# Editing a minibinder against a Streptomyces cupin

The target was a cupin domain-containing protein from Streptomyces chartreusis.

Target sequence: MCQTVFQPGTGLPLHSHNVEESVLILEGEATAEIAGEFFDLETGQATWVPAGVPHRLFNRGQGVMRIHWVYGGRDVTRTITATGETFEHLSTHDRGGAPTT

Starting binder: MKYLEAKLNEKRKTIFFTSKAKEISDKIIDEIAKELKKIIKENPDFTKIIFKFPSKKMSERGAYLLHKNLFKAKGVSESNPEF

Folding the sequences together gives this model.
Amino acid sequence: MCQTVFQPGTGLPLHSHNVEESVLILEGEATAEIAGEFFDLETGQATWVPAGVPHRLFNRGQGVMRIHWVYGGRDVTRTITATGETFEHLSTHDRGGAPTT
Amino acid sequence: MKYLEAKLNEKRKTIFFTSKAKEISDKIIDEIAKELKKIIKENPDFTKIIFKFPSKKMSERGAYLLHKNLFKAKGVSESNPEF
Repeated sequence: MCQTVFQPGTGLPLHSHNVEESVLILEGEATAEIAGEFFDLETGQATWVPAGVPHRLFNRGQGVMRIHWVYGGRDVTRTITATGETFEHLSTHDRGGAPTT
Repeated sequence: MKYLEAKLNEKRKTIFFTSKAKEISDKIIDEIAKELKKIIKENPDFTKIIFKFPSKKMSERGAYLLHKNLFKAKGVSESNPEF
């Protein structure tokens, strides 16, 4: 299952992947930061982020934010922008910024 | 474009796509994916893409099918085996 739920006021830290990623907002609203630019998103909108581009989603709304995400490859890594640390996406260390699932 | 509107915002380096499709099928999604890839290829310095469907039901299935079709040449991520 490639879905994640964020409570109000939560989100991921800035990060990048070695592959492109698409994210669809299934429920609620999201604030996306992509390459230093901020976008307000609502249910039914999706983003596409190229490999290597720093991005994050944050829930500034009053309800839950549910997202569906897809990667463009199998051996996905996550690099935390603030620290430069790189993890395999499915490791427990890689999930340190996620508030739920 | 038959199923897709595209608006380019130079200041934000963002392409905003809106689907005009009134229904969803694999054929329609394949055509949207071709239109999407063409615009992205023609505008390589636009690094951000926002895509909108006209309804939530259409957005979930449509986005999944678009992602799957856009990722065909690179393989399907283990993280999204189904909608």

All structures and binding effects described here were predicted by computer, not measured in a laboratory.

## The binder's second helix and tail

Let's talk about I24V/H67L/V76I/E82Y. It was predicted to help binding and became the running best. The starting binder had no reliable placement on the target. Now its helix residue Leu67 rested on target Ser22 and Leu24, its loop residue Ile76 on target Glu20 and Gly72, and its tail residue Tyr82 on target Cys2, Tyr71 and Leu90. Binder Val24 made no consistent contact. An aromatic ring plausibly suited that largely nonpolar patch better than glutamate, though no edit could be credited alone.

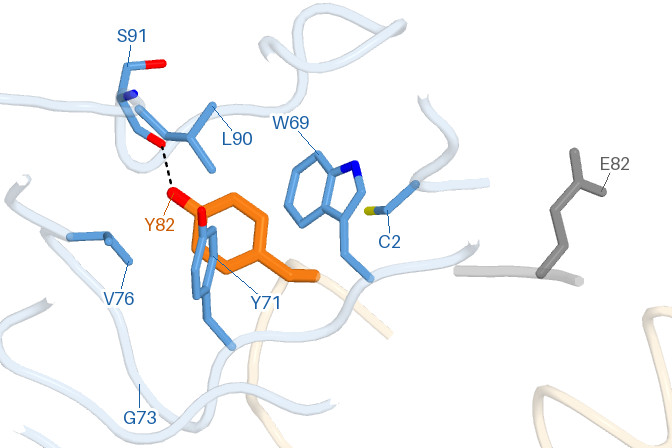
E82Y near target Cys2, Trp69, Tyr71 and Leu90, with the old binder laid onto the new pose; the old side chain is gray, the new one orange and target residues blue. Only one of the repeated predictions is pictured each time, with dashes for its possible hydrogen bonds; the text counts only contacts that most of the models share.

Variant I50L/K52F/F71H/N80D behaved as a severely compromised binder in the prediction, with no dependable pose. In the running best, binder Ile50 and Lys52 had lain against target strands, and binder Asn80 had hydrogen-bonded to the backbone of target Tyr71. Binder Phe71 had covered target Glu20 to Ser22 and Val70 to Gly72, a surface that a smaller, polar histidine may fill poorly.

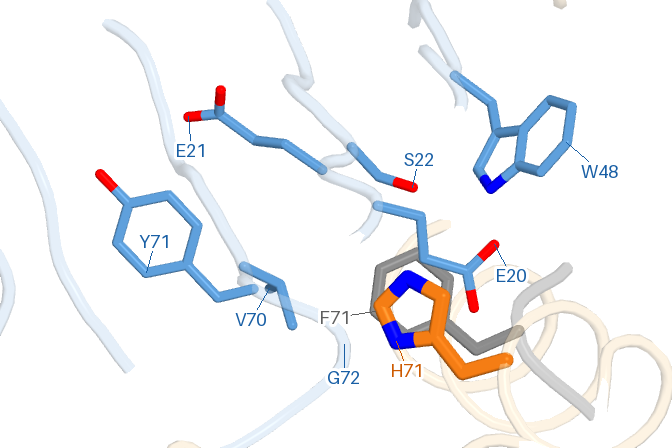
F71H beside target Glu20, Ser22, Trp48 and Val70.

The way I see it, E42K/K52F/E60D/F71A was a large predicted loss for binding. The pose again became uncertain. Binder Glu42 and Glu60 had made little or no contact, which put more suspicion on the removal of its Phe71 ring or the replacement of its Lys52, beside target Gln45.

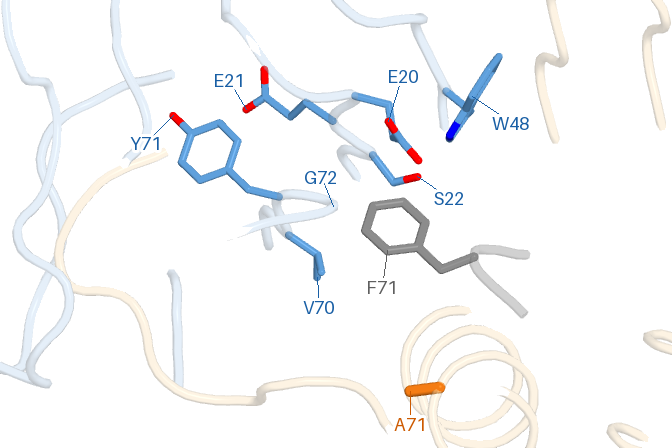
F71A near target Glu20, Ser22, Trp48 and Val70, with the variant laid onto the earlier pose.

Looking at T47F/L67H/P81L/F83K, the predicted binding verdict was favorable, and it became the running best. Where threonine had only grazed the target, binder Phe47 settled on target Ala35, Pro50 and Val53, a natural seat for a nonpolar ring. Binder His67 added hydrogen bonds to target Ser22 and His68 that leucine could not make. Binder Leu81 lay on target Val70 and Gly72, whereas proline had touched target Arg74, and binder Lys83 kept the contact with target Val70. Credit could not be divided among the edits.

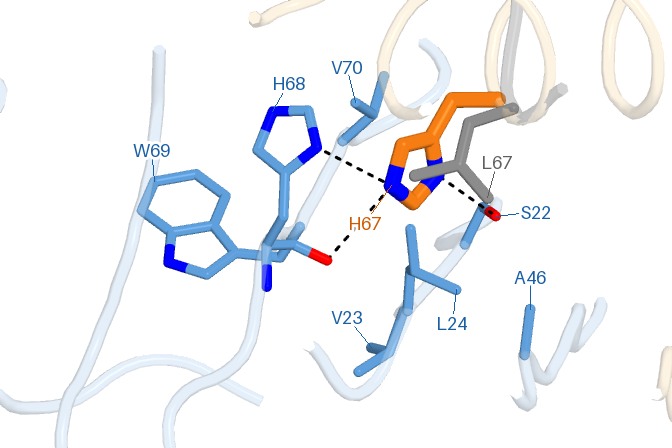
L67H among target Ser22, Val23, Leu24, His68 and Val70.

## The binder's third strand and its neighbors

Relative to the running best, I50M/F51Y/K74L/Y82F was expected to bind far worse. No trustworthy pose remained. Binder Ile50 had sat on target Phe39 and Thr47, and binder Phe51 had paired its backbone with target Ala46. Binder Lys74 had leaned on target Trp48, and binder Tyr82 on a patch including target Trp69 and Tyr71. Even chemically similar replacements, made together, could apparently upset the fit.

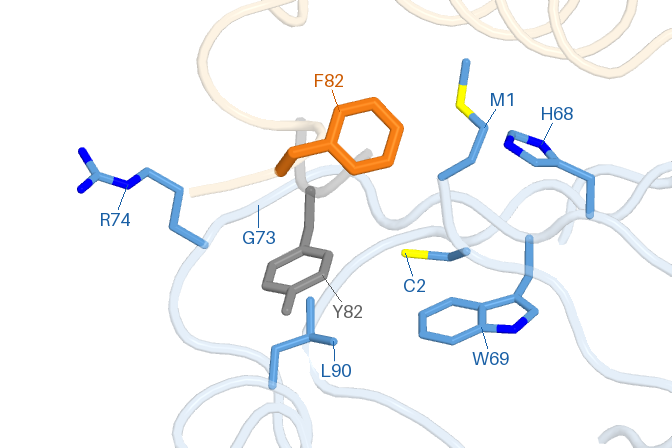
Y82F near target Cys2, Trp69, Arg74 and Leu90.

The binder with F47T/I50V/K52F/F53Q underperformed the running best by a wide margin in the model. Its Thr47 gave up the packing on target Ala35, Pro50 and Val53, and its shorter Val50 kept target Phe39 but lost Thr47. Binder Phe52 added contact with target Gly44, to which binder Gln53 kept its backbone bond. Thinner nonpolar packing was a likely cost.

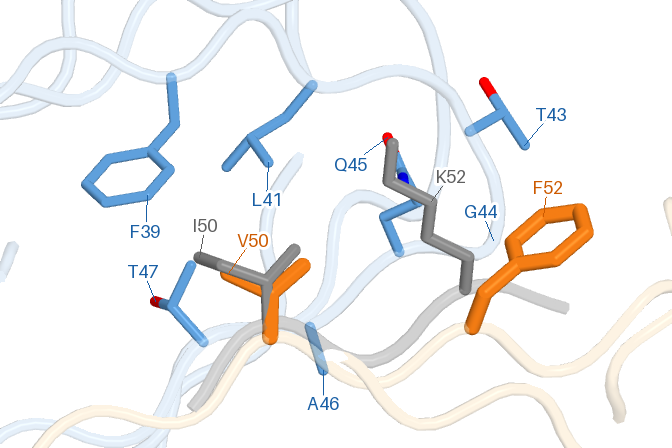
I50V and K52F against target Phe39, Gly44, Gln45 and Thr47.

Let's talk about I49P/S55E/Y64F/K83A. It was predicted to hurt binding badly. Binder Ile49 had packed on target Trp48 and paired backbones with it. Proline, which has no backbone NH to donate, kept neither interaction and probably disrupted the strand pairing. Binder Glu55 made no lasting contact, while binder Phe64 reached target His68 and Val70, and binder Ala83 touched target Cys2 instead of Val70.

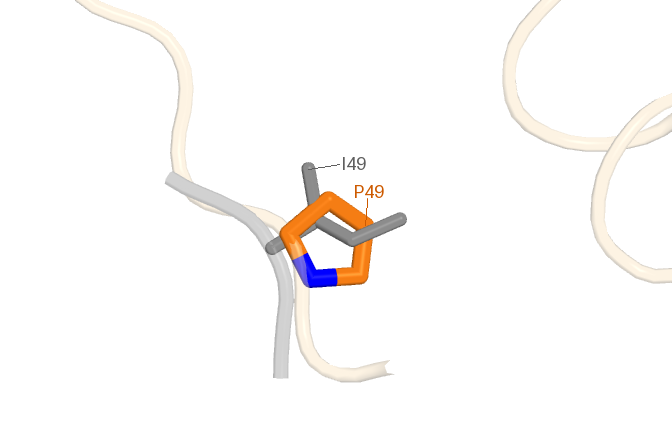
I49P, with the old binder laid onto the new pose and no target residue close enough to be drawn.

## Loops around the interface

Variant L81M behaved as roughly equivalent to the running best in predicted binding and was not kept. Binder Met81 still lay on target Val70 but lost leucine's contact with target Gly72. Another flexible nonpolar chain of similar size apparently served here.

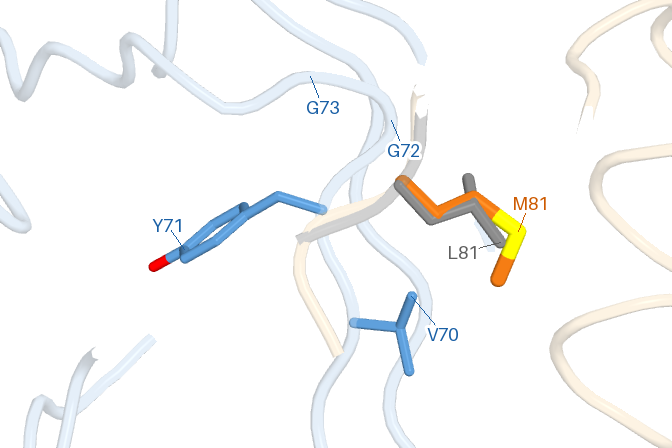
L81M beside target Val70, Tyr71, Gly72 and Gly73.

The way I see it, V24I was a large predicted gain for binding, and it became the running best. Neither residue at this binder loop position touched the target consistently, and binder His67 even lost its bond to the backbone of target His68. The contacts did not explain the gain; the restored isoleucine may have supported the binder's own fold.

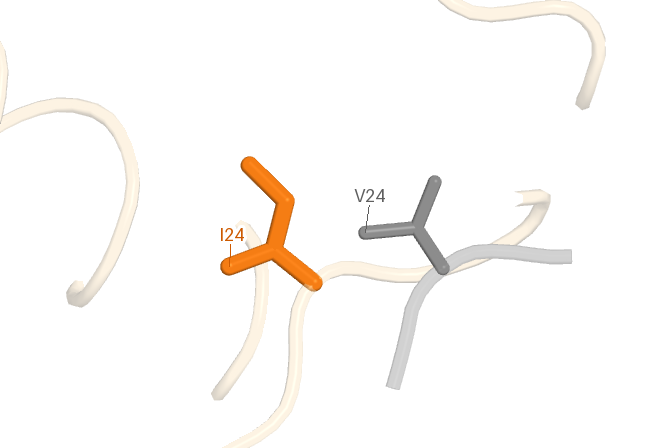
V24I, with the old binder laid onto the new pose and no target residue near enough to show.

Looking at F47T/I50F/K52Y/H67L, the computed binding verdict was strongly unfavorable. Binder Thr47 again barely reached the target, and binder Leu67 retained only packing on target Ser22, without histidine's hydrogen bond. Binder Phe50 spread onto target Ile34 and binder Tyr52 onto target Gly44, but these additions did not rescue the candidate.

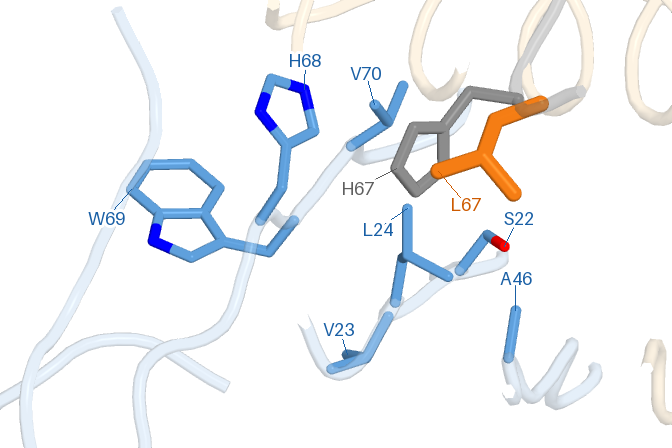
H67L near target Ser22, Val23, His68 and Val70.

Relative to the running best, R12E/K83F was predicted to bind better, and both edits were carried forward. Binder Phe83 touched target Met1 as well as Val70, nonpolar partners suited to its ring. Binder Glu12 still packed on target Glu37 and Phe39, but traded arginine's salt bridge with Glu37 for a like-charge approach and lost a hydrogen bond to the target's Phe38 backbone. The ring may have outweighed that cost, but neither edit was tested alone.

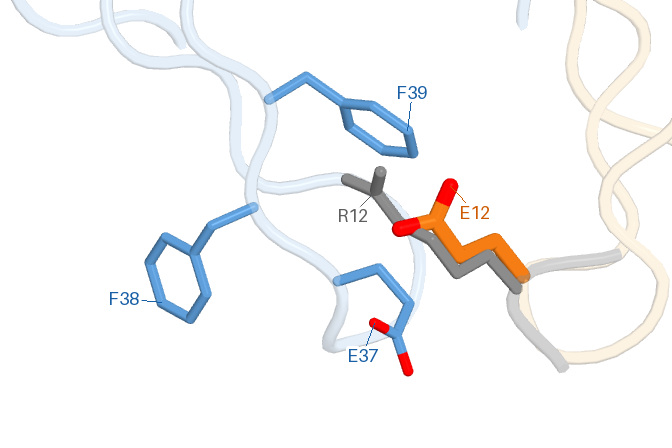
R12E beside target Glu37, Phe38 and Phe39.

## Packing along the strand, helix and tail

The binder with K48L/L70I fell far short of the running best in predicted binding. Its strand residue Leu48 packed on target Ile34 and Phe39 but lost lysine's hydrogen bond to the Ile34 backbone, while its Ile70 moved closer to target Trp48. Binder Phe47 and Ile50 each lost some packing. The strand may have shifted, or the beta-branched isoleucine may have suited the helix poorly.

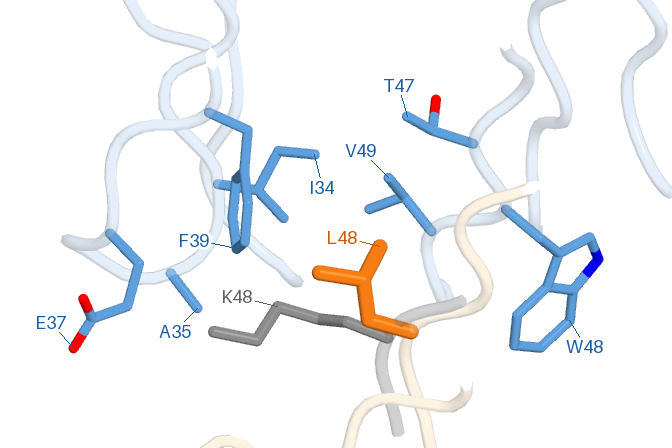
K48L near target Ile34, Ala35, Glu37 and Phe39.

Let's talk about E12Q/F53Y/S79A/Y82F. It left predicted binding about the same, so the running best stayed. Binder Gln12 removed the like-charge pairing with target Glu37, while binder Tyr53 and Ala79 lost backbone bonds to target Gly44 and Arg74, respectively. Binder Phe82 lost target Cys2 but kept tyrosine's other contacts. Its hydroxyl thus seemed dispensable, unless gains and losses had canceled.

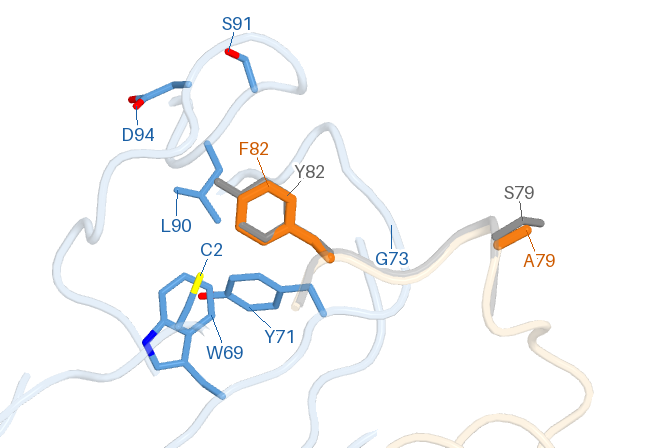
Y82F and S79A near target Trp69, Tyr71, Gly73 and Leu90.

Variant E12Y/F71M/S79T/L81F behaved as a much weaker binder in the prediction. Binder Met71 merely brushed the surface that phenylalanine had covered, suggesting that a flexible chain could not replace the flat ring. Binder Phe81 only skimmed target Val70, and both it and binder Thr79 lost backbone bonds to target Arg74. Binder Tyr12 kept target Glu37 but not Phe39.

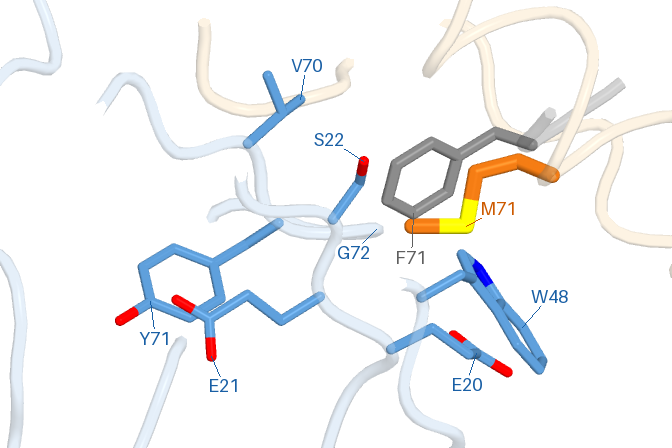
F71M among target Glu20, Ser22, Trp48, Val70 and Tyr71.

The way I see it, E12R/I49V/F53Y/F71L was a heavy loss for modelled binding. Binder Arg12 regained its salt bridge to target Glu37, and binder Val49 and Tyr53 preserved their backbone pairing. Binder Leu71, however, no longer reached target Glu21, Tyr71 or Gly72. The missing ring was the likeliest cause, although this candidate did not isolate it.

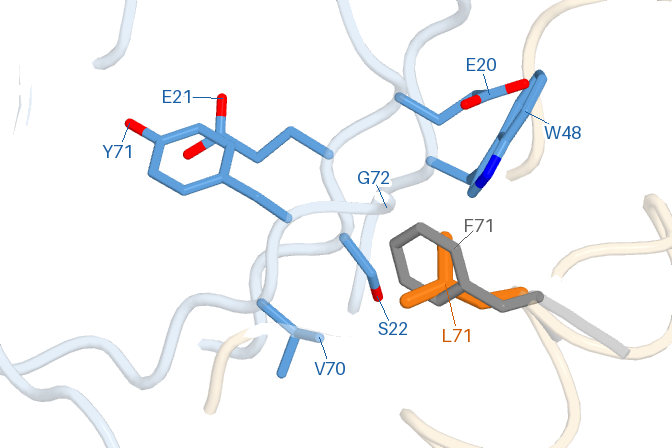
F71L facing target Glu21, Ser22, Val70, Tyr71 and Gly72.

Looking at I50F, the predicted binding verdict was sharply unfavorable. The binder's new ring kept isoleucine's contacts with target Phe39 and Thr47 and added Ile34 and Leu41. Meanwhile, binder Thr14 lost target Phe39, and binder Lys48 lost its bond to target Ile34. The bulkier side chain probably displaced its neighbors, so touching more of the target did not mean fitting it better.

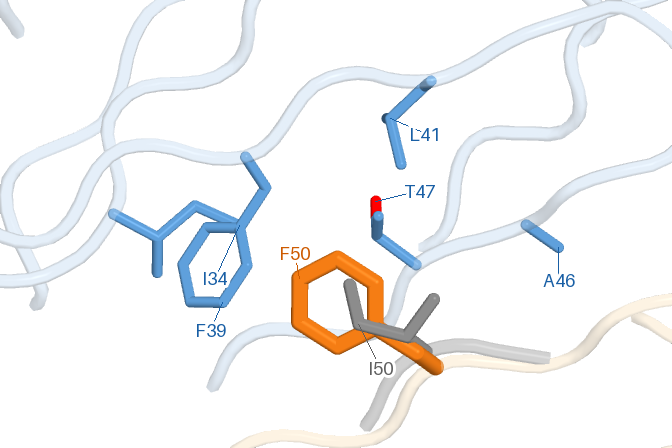
I50F among target Ile34, Phe39, Leu41 and Thr47.

Relative to the running best, E60Q/A63R/I76Y/L81W was expected to bind much worse. Binder Tyr76 lost isoleucine's contact with target Glu20, and binder Trp81 lost leucine's hold on target Val70, Gly72 and Arg74. Both rings may have been too large for their sites. On the binder's helix, Gln60 remained peripheral and Arg63 settled on target Leu24.

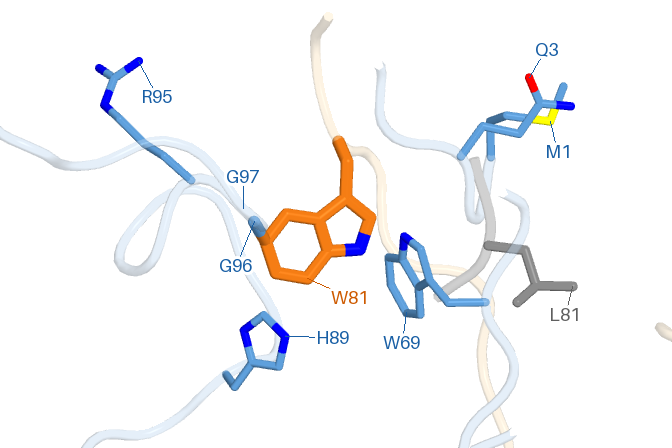
L81W near target Met1, Gln3, Trp69 and Arg95, with the old binder laid onto the new pose.

The binder with F16A/F47L/F53Q/A63V trailed far behind the running best in computed binding. Its Ala16 no longer reached target Phe39, its Leu47 left the patch at target Ala35, Pro50 and Val53, and its Gln53 lost the backbone bond to target Gly44. Binder Val63 packed on target Leu24 and His68, apparently too little to offset the missing rings.

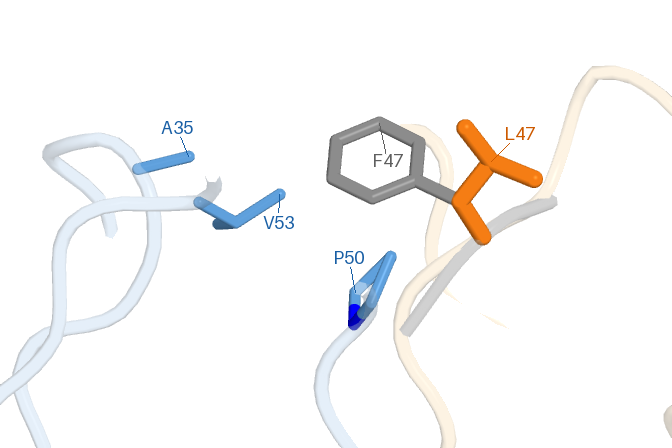
F47L beside target Ala35, Pro50 and Val53.

## What this target wants from a binder

The best design overall was the candidate made by R12E/K83F, which differed from the start by R12E/T47F/V76I/P81L/E82Y. It had a confidently modelled interface and was predicted to bind far better than the starting binder.

Final binder: MKYLEAKLNEKEKTIFFTSKAKEISDKIIDEIAKELKKIIKENPDFFKIIFKFPSKKMSERGAYLLHKNLFKAKGISESNLYF

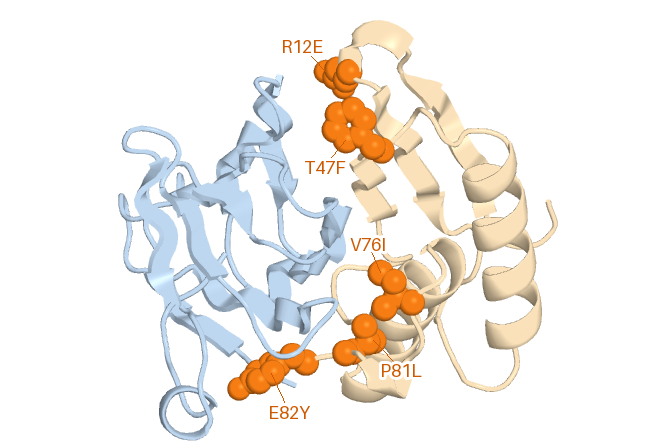
The final complex, with the target pale blue, the binder pale orange and side chains that differ from the start as orange spheres.

The predictions favored an unbroken binder strand, with residues 49, 51 and 53 pairing backbones with target Trp48, Ala46 and Gly44. Around it, they favored phenylalanine at binder position 47 for the target's Ala35, Pro50 and Val53 patch, and isoleucine at 50 against target Phe39 and Thr47. On the binder's helix, they favored His67 hydrogen-bonding to target Ser22, and the Phe71 ring spanning the target strands at Glu20 to Ser22 and Val70 to Gly72. The binder's tail fared best with leucine or methionine at 81 and aromatic rings at 82 and 83. Isoleucine was preferred at binder position 24, despite making no consistent target contact.

The predictions argued most directly against phenylalanine at binder position 50. On weaker evidence, because the edits came in groups, they also disfavored proline at 49, aromatics at 52, 76 or 81, and replacing the binder's Phe47 or Phe71. Overall, they favored well-fitted nonpolar side chains and intact backbone pairing over added bulk.